# A minibinder against a bacterial NAD(P)H-hydrate dehydratase

Our target is a bacterial NAD(P)H-hydrate dehydratase, an enzyme that repairs damaged, hydrated forms of NADH and NADPH. The sequence we use may cover just one domain of it.

Target sequence: MGPGLGLHRYELVKTCLQSKWPLVLDADALTLLAEHSAECESLLKARESTPTVLTPHPKEAARLLGTSVEEVESDRFAAVQKLSERFHCYLVLKGKGTCIRGPKGPTFVISQGDSGLAKGGSGDLLSGILGAILLQGMTAQQAILLSVYLHGRASELLTQRTGTARSSLPSEIACELSTALKELEP

The site is built around a beta strand, with loops and helices on either side. We approach it with a minibinder of 65 residues.

Starting design: MSRRERRVIRILRREGSRYFPTLDGFKLIERLGRLETWLMRSGDKYYLVTVDTRRGRVIIIEQLN

The two are predicted to dock like this:
Amino acid sequence: MGPGLGLHRYELVKTCLQSKWPLVLDADALTLLAEHSAECESLLKARESTPTVLTPHPKEAARLLGTSVEEVESDRFAAVQKLSERFHCYLVLKGKGTCIRGPKGPTFVISQGDSGLAKGGSGDLLSGILGAILLQGMTAQQAILLSVYLHGRASELLTQRTGTARSSLPSEIACELSTALKELEP
Amino acid sequence: MSRRERRVIRILRREGSRYFPTLDGFKLIERLGRLETWLMRSGDKYYLVTVDTRRGRVIIIEQLN
Repeated sequence: MGPGLGLHRYELVKTCLQSKWPLVLDADALTLLAEHSAECESLLKARESTPTVLTPHPKEAARLLGTSVEEVESDRFAAVQKLSERFHCYLVLKGKGTCIRGPKGPTFVISQGDSGLAKGGSGDLLSGILGAILLQGMTAQQAILLSVYLHGRASELLTQRTGTARSSLPSEIACELSTALKELEP
Repeated sequence: MSRRERRVIRILRREGSRYFPTLDGFKLIERLGRLETWLMRSGDKYYLVTVDTRRGRVIIIEQLN
């Protein structure tokens, strides 16, 4: 059984990278990307016309860059530029003021969100929102900006309703997504 | 500079200080209902900043250069 288990997981990621579907890569997929970066850069470049979105938090971004969390946090704009250009993809650098950049820029910051997003499962919720919206016939940039906004705003709306971000659960945040979307209507 | 503009600049300074080492200038570019787009300079960089004036919040920042 040994090391073959890790190779099976990477082969799955590689198969996904060779597909023609939009992809959102988070968590363990980002770790495997960092461990096989040269091959993954080539595979990601070949996907040029198909959106690929990486959603690292700062520790994951530091691993991908081969640097420290402190260096990433010292200049989040530089970090997303380096990653998006190196991996030929859209970057969502999570954290205080989520930074978003495609392979050719520009860089955006979405300021919506609170500490309710720090709970386990929040990244899975964001990935789900991204996957759903990427399929709706808008540009990848528009889809990513909307997804990150809705995710952050939904957490803020839940916090306003409950009075605290400490108890926020991803399923409860998801219940606020329709309200967040309705706020954007004229 | 009007009272409304001073209020929005206070919002921009409060929220911008989270992300930028300096906040060196602001200019209103466009107003669409409750949403205002402002040009902001930080050092040699320029940004378009969208403010929701009803909620008193920055929504999105776009780096221009």

The structures and the effects on binding are all computed, not measured, so they may be mistaken.

Let's get our bearings on the target. Its strand runs from Thr107 to Ile110 and leads into Ser111 and Gln112. Nearby are a loop carrying Lys96 and Gly97, and helices that present Phe77, Leu145, Tyr149, Arg153 and Glu183.

The starting binder lays its fourth strand, Arg57 to Gln63, alongside the target's strand, and the backbones pair through hydrogen bonds. The binder's Phe20 and Tyr47 rest on the target's Phe77, while its helix reaches toward the Lys96 loop. We compare each mutant with the baseline, meaning the best design up to that point.

## The binder's helix and third strand

We begin with G16L/Y19L, which is expected to enhance affinity. Both positions lie in the binder's helix. Tyr19 lies against the target's Lys96, Gly97 and Ser111, whereas Leu19 only grazes those residues and Val109. The binder's Val58 also gives up a backbone hydrogen bond to the target's Ser111.

So the gain comes with less contact. Position 16 stays clear of the target with either residue, but leucine generally suits a helix better than glycine and may steady it. This mutant alone cannot separate the two changes, and both enter the baseline.

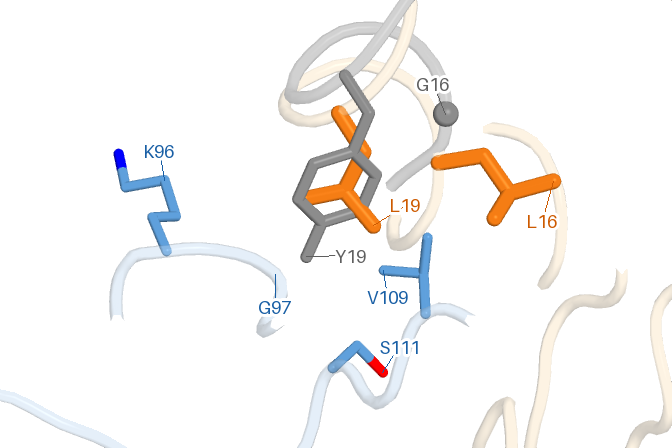
The changes G16L/Y19L, with old side chains in gray, new ones in orange, and the target's Lys96, Gly97, Val109 and Ser111 in blue. These views use one predicted model apiece and draw its polar contacts as dashes; the discussion ignores those that don't recur across predictions.

Next comes Y46D, and it is expected to help. Position 46 is in the binder's third strand, where neither tyrosine nor aspartate makes lasting contact with the target. The interface offers no explanation, though an added acid might suit a binder so rich in arginine. We carry Asp46 forward.

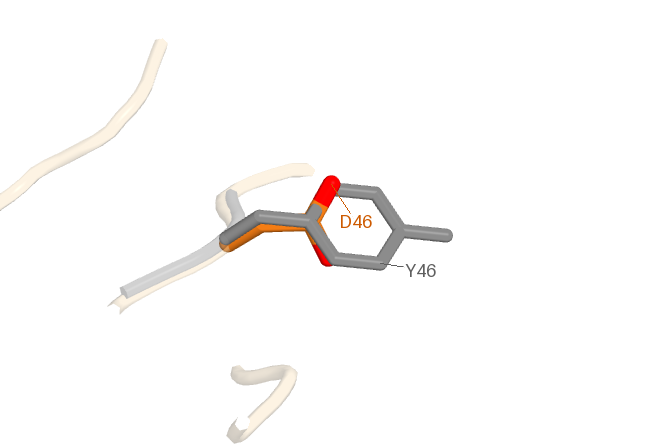
The change Y46D, with no target residue near enough to be drawn.

With L19Y we restore the original tyrosine, and that is expected to hurt. The ring settles against the target's Gly97 and Ser111, and the binder's Val58 recovers its hydrogen bond to Ser111. Now position 19 is isolated, and the prediction prefers leucine despite its lighter touch. Perhaps the large ring with its polar hydroxyl sits less comfortably against this loop. Leu19 stays.

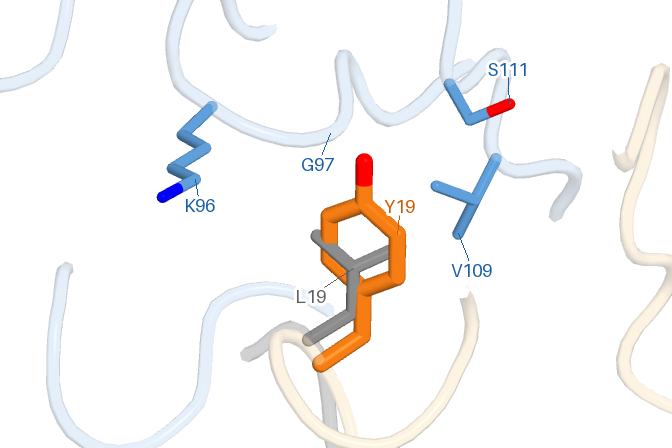
The change L19Y beside the target's Lys96, Gly97, Val109 and Ser111.

## The binder's loops and the Phe108 patch

R55Y is expected to leave affinity about where it is. In this binder loop, Arg55 forms a salt bridge with the target's Glu183, but it also sits near the like charge of the target's Arg153. Tyrosine keeps the contact with Glu183 and sheds both the attraction and the repulsion. Meanwhile the binder's Arg57 switches its salt bridge from the target's Glu156 to Glu183 and leans on Arg153. These trades may simply cancel, and we keep the baseline.

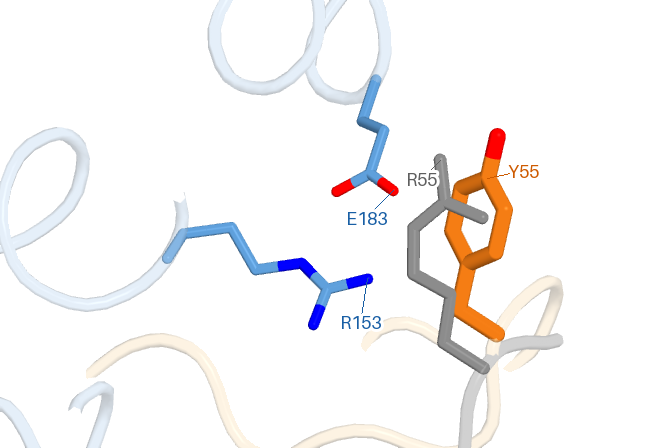
The change R55Y near the target's Arg153 and Glu183.

Now take F20K, which is expected to reduce affinity sharply. Phe20, in the loop after the binder's helix, meets the target's Phe77 ring to ring. Lysine still reaches Phe77, and the binder's Arg55 picks up contact with the target's Arg153. But a flexible, charged chain is probably a poor substitute for a broad nonpolar face, and the binder's own packing may suffer too. Touching the same partner does not make two side chains equivalent, so we hold on to Phe20.

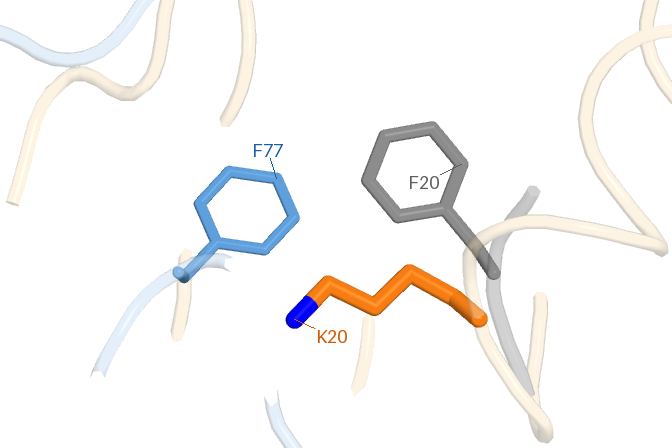
The change F20K next to the target's Phe77.

The combination L32D/L35F/R55Y/I60V is expected to help. Positions 32 and 35, in the binder's first and second strands, have no persistent target contact before or after. Tyr55 behaves as it did alone, resting on the target's Glu183 while the binder's Arg57 takes over the salt bridge. In the fourth strand, Ile60 covers the target's Phe108, Ile110 and Leu145. The shorter Val60 keeps Phe108 and Ile110 and lets go of Leu145.

Valine is still nonpolar and well suited to a strand, so it is a reasonable match for this patch. Since R55Y was neutral alone, the gain probably involves the other changes, but we cannot say which. All four join the baseline.

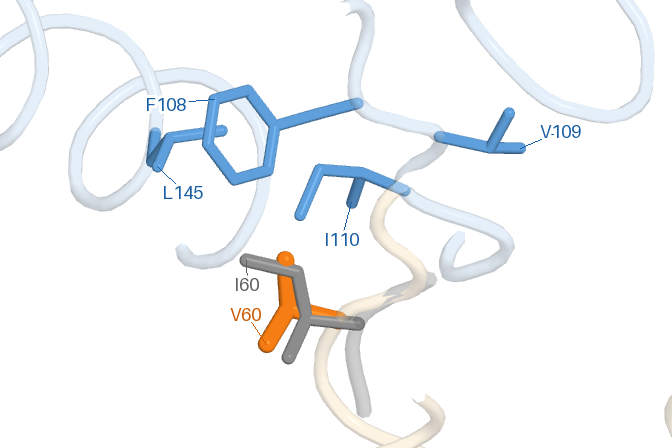
The change I60V against the target's Phe108, Val109, Ile110 and Leu145.

## Around the Val109 contact and away from it

For F26V, we expect no real difference. Position 26, in the binder's first strand, is off the interface with either side chain. There are indirect shifts: the binder's Leu19 gains the target's Gly97 and Ser111, Val60 reaches Leu145, and Tyr47 slips off Phe77. They bring no net benefit, and the baseline stands.

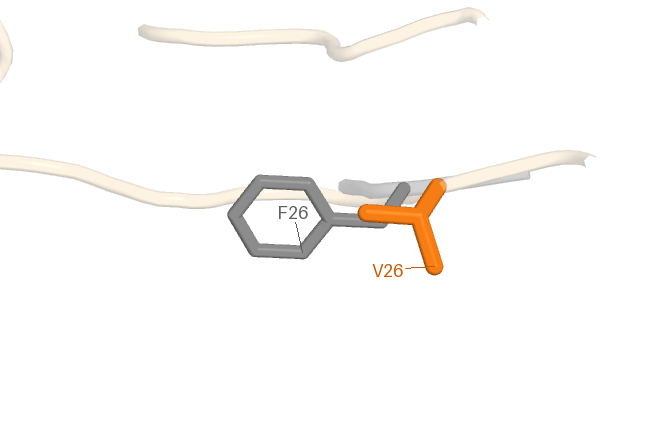
The change F26V, with no target residue within drawing range.

V58A/I61V, a pair of changes in the fourth strand, is expected to reduce affinity. Ile61 both hydrogen bonds to the backbone of the target's Val109 and presses its side chain against that residue. Val61 keeps only the backbone pairing. Ala58 retains the backbone bond to the target's Gln112 and adds one to Ser111. Elsewhere, the binder's Leu19 gains contact with Gly97 and Ser111, and Arg57 with Gln112.

Why a loss, then? Both side chains shrink, and alanine is a weaker strand former than valine, so the paired edge may be less well supported. Neither change is kept.

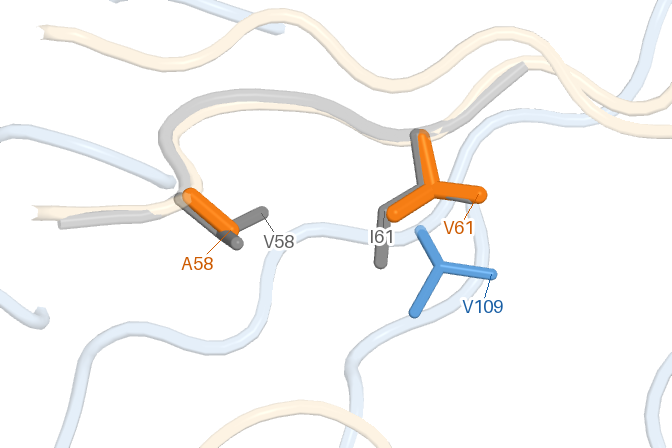
The changes V58A/I61V, shown with the target's Val109.

E30S is expected neither to help nor to hurt. Glutamate and serine both stay away from the target at this spot in the binder's first strand, so the charge appears to matter little. We leave Glu30 in place.

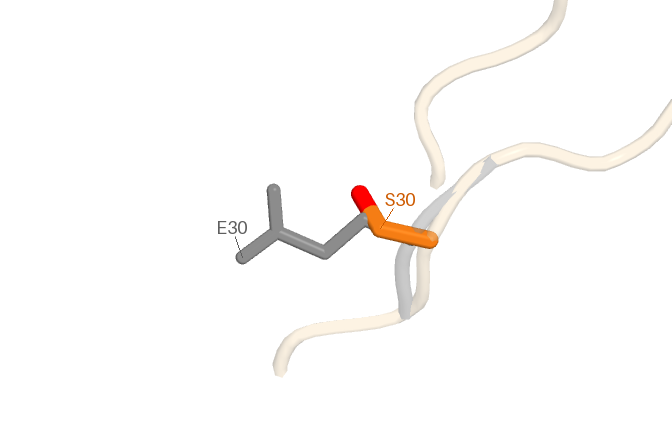
The change E30S, with no target residue close enough to appear.

When we try Y47L/I61V, the expected affinity hardly moves. In the binder's third strand, Leu47 loses the tyrosine's contact with the target's Phe77, but the binder's Lys45 moves onto that ring and may compensate. Val61 again keeps its backbone bond to the target's Val109 without the side-chain contact, and the binder's Leu19 gains Gly97.

Notice that Val61 is tolerated here. That makes V58A the likelier source of the earlier loss, although we have not seen it alone. The baseline is unchanged.

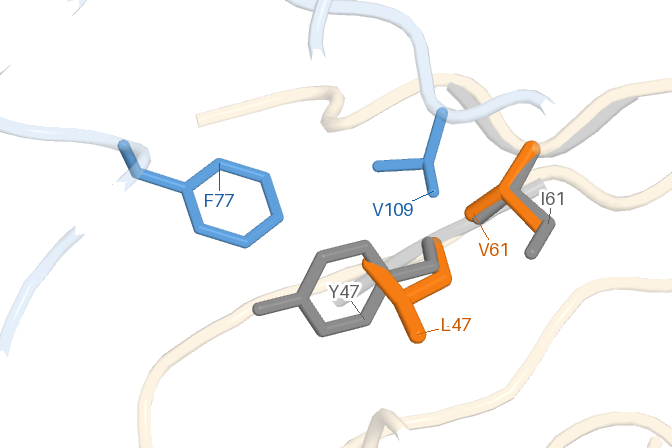
The changes Y47L/I61V near the target's Phe77 and Val109.

L23V is expected to have little effect. It trims a nonpolar side chain in a binder loop that has no stable contact with the target at this position, either before or after. We stay with Leu23.

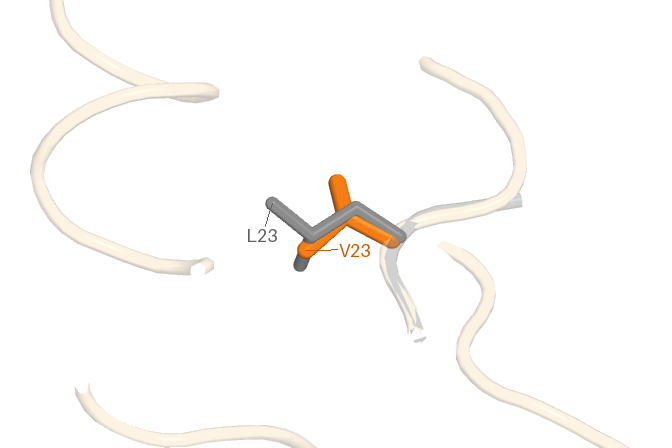
The change L23V, with no target residue near enough to show.

## The Glu183 corner and the paired strand

Consider L19I/R54D/Y55E/R57N, which is expected to hurt. In the binder's helix, Leu19 by now rests on the target's Lys96, and isoleucine trades that for Gly97, Val109 and Ser111. In the binder's loop, Arg54 brushes the target's Glu185 and Pro186, while Asp54 makes no lasting contact. Glu55 stays against the target's Glu183, putting acid beside acid. And the short Asn57 loses the arginine's salt bridge to Glu183, along with its firm contact with Arg153.

A plausible reading is that this end of the binder has become too negative for an acidic corner of the target. Isoleucine's poorer fit to a helix could contribute as well. We set the whole mutant aside.

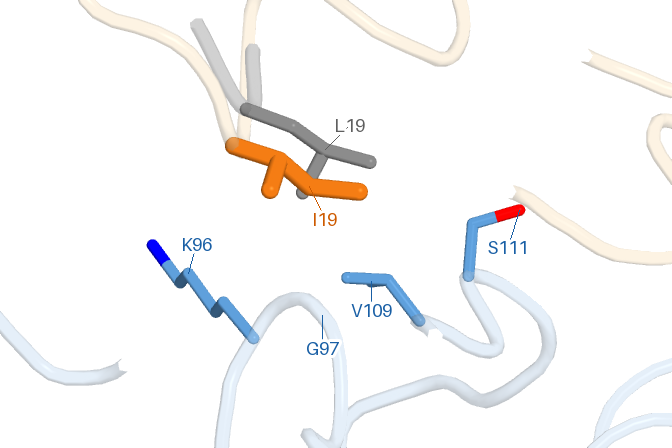
The change L19I among the target's Lys96, Gly97, Val109 and Ser111.

With D52N/I61V, affinity is expected to hold roughly steady. Asp52, in the binder's third strand, only skims the target's Glu183, while the neutral Asn52 hydrogen bonds to its backbone. Val61 once more keeps just the backbone pairing with Val109. The binder's Phe35 gains the target's Leu184, and Leu19 gains Gly97. Its Arg57 moves onto Gln112, giving up Arg153 and the Glu183 salt bridge.

So that salt bridge seems dispensable, at least when other contacts form. We keep the baseline.

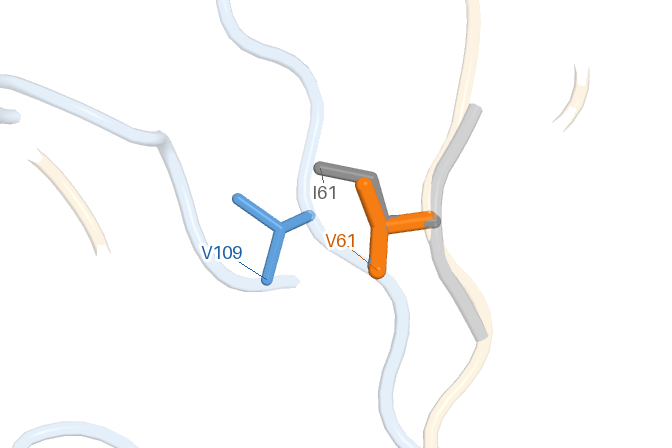
The change I61V alongside the target's Val109.

E15Q/R54M/V60S/E62K is expected to reduce affinity. The binder's Glu15 and Arg54 have only glancing contacts, with the target's Ser111 and with Glu185 and Pro186 respectively, and their replacements lose them. In the fourth strand, Ser60 scarcely reaches the target's Val109 and Ile110, where valine covered Phe108 and Ile110. Lys62 lies on Pro106 and Phe108 as glutamate did. The binder's Arg18 also ends up near the like charge of the target's Lys96.

A small polar residue on a nonpolar patch is the obvious suspect, but the charge changes could share the blame. None of these is adopted.

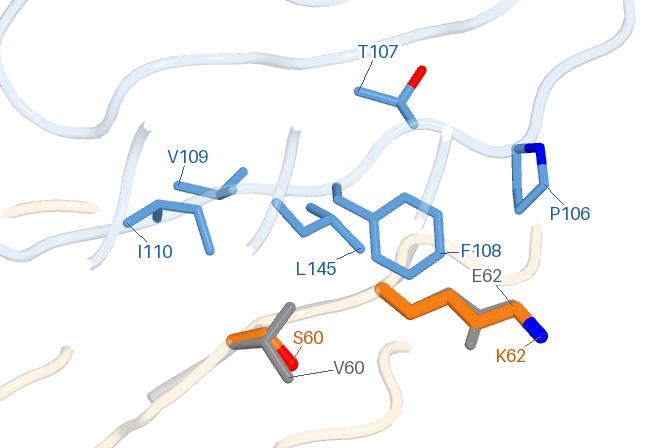
The changes V60S/E62K along the target's Pro106 to Ile110, with Leu145 also drawn.

Then there is I61F, expected to hurt a great deal. Phenylalanine keeps both the backbone bond and the side-chain contact with the target's Val109, so the contacts themselves don't explain the drop. Valine was tolerated here in two mutants, which suggests a limit on size or shape. A rigid ring may crowd the seam between the strands. We retain Ile61.

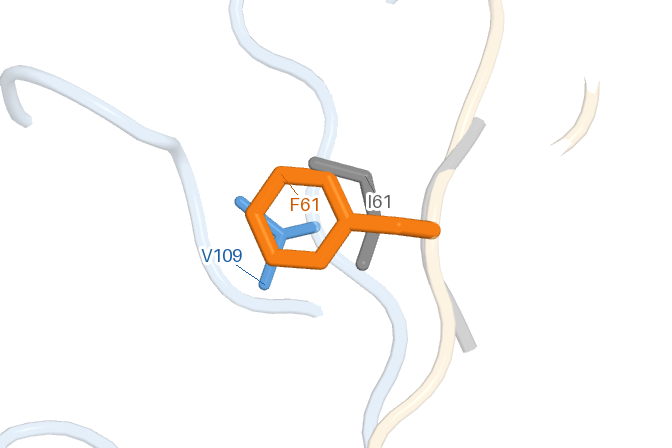
The change I61F against the target's Val109.

For R18W/R57I/V58A/E62R, we expect a large loss of affinity. In the binder's helix, Trp18 lies against the target's Lys96 and Ser111, which arginine only brushed, and Leu19 loses its hold on Lys96. Ile57 contacts the target's Gln112, Tyr149 and Arg153 but cannot form the Glu183 salt bridge. Ala58 again adds a backbone bond to Ser111, and Arg62 keeps the contacts with Pro106 and Phe108.

The bulky tryptophan may displace its neighbor, and alanine may weaken the strand. With four changes at once, the cause remains open, and the baseline stays as it is.

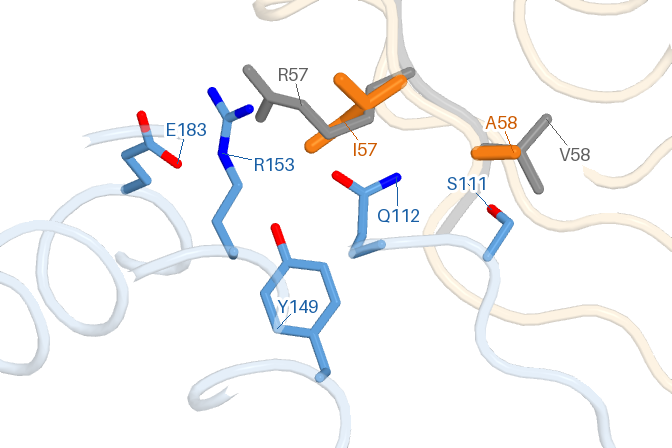
The changes R57I/V58A near the target's Ser111, Gln112, Tyr149, Arg153 and Glu183.

## The whole interface

The best design overall carries G16L/Y19L/L32D/L35F/Y46D/R55Y/I60V. It is expected to bind far better than the starting design, and its interface is predicted with confidence.

Final design: MSRRERRVIRILRRELSRLFPTLDGFKLIERDGRFETWLMRSGDKDYLVTVDTRYGRVIVIEQLN

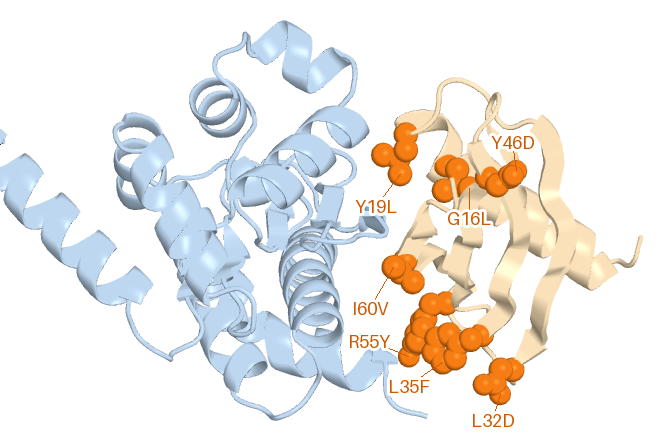
The final complex, with the target in pale blue, the binder in pale orange, and side chains that differ from the start as orange spheres.

## What this target wants

The predictions favor a binder that pairs a strand with the target's own, using backbone bonds from the binder's Val58 to Gln112, Ile61 to Val109, and Gln63 to Thr107. Along that strand they favor branched, nonpolar side chains: valine at 58, valine or isoleucine at 60 over the target's Phe108 and Ile110, and isoleucine or valine at 61. The binder's Ile59 on Tyr149 and Gln63 on Phe77 complete the edge, though neither was varied.

Beside the strand, they favor phenylalanine at binder position 20 against the target's Phe77, and leucine over tyrosine at 19. Near the target's Glu183, position 55 accepts tyrosine or arginine. Arg57 and Glu62 seem the safer choices, although they were only replaced alongside other changes.

The clearest things to avoid are lysine at 20 and phenylalanine at 61. Alanine at 58, serine at 60 and added acids facing Glu183 are suspect on less direct evidence. And don't choose by contacts alone: extra hydrogen bonds appear in mutants expected to bind worse, while Asp46 is expected to help with no steady contact at all.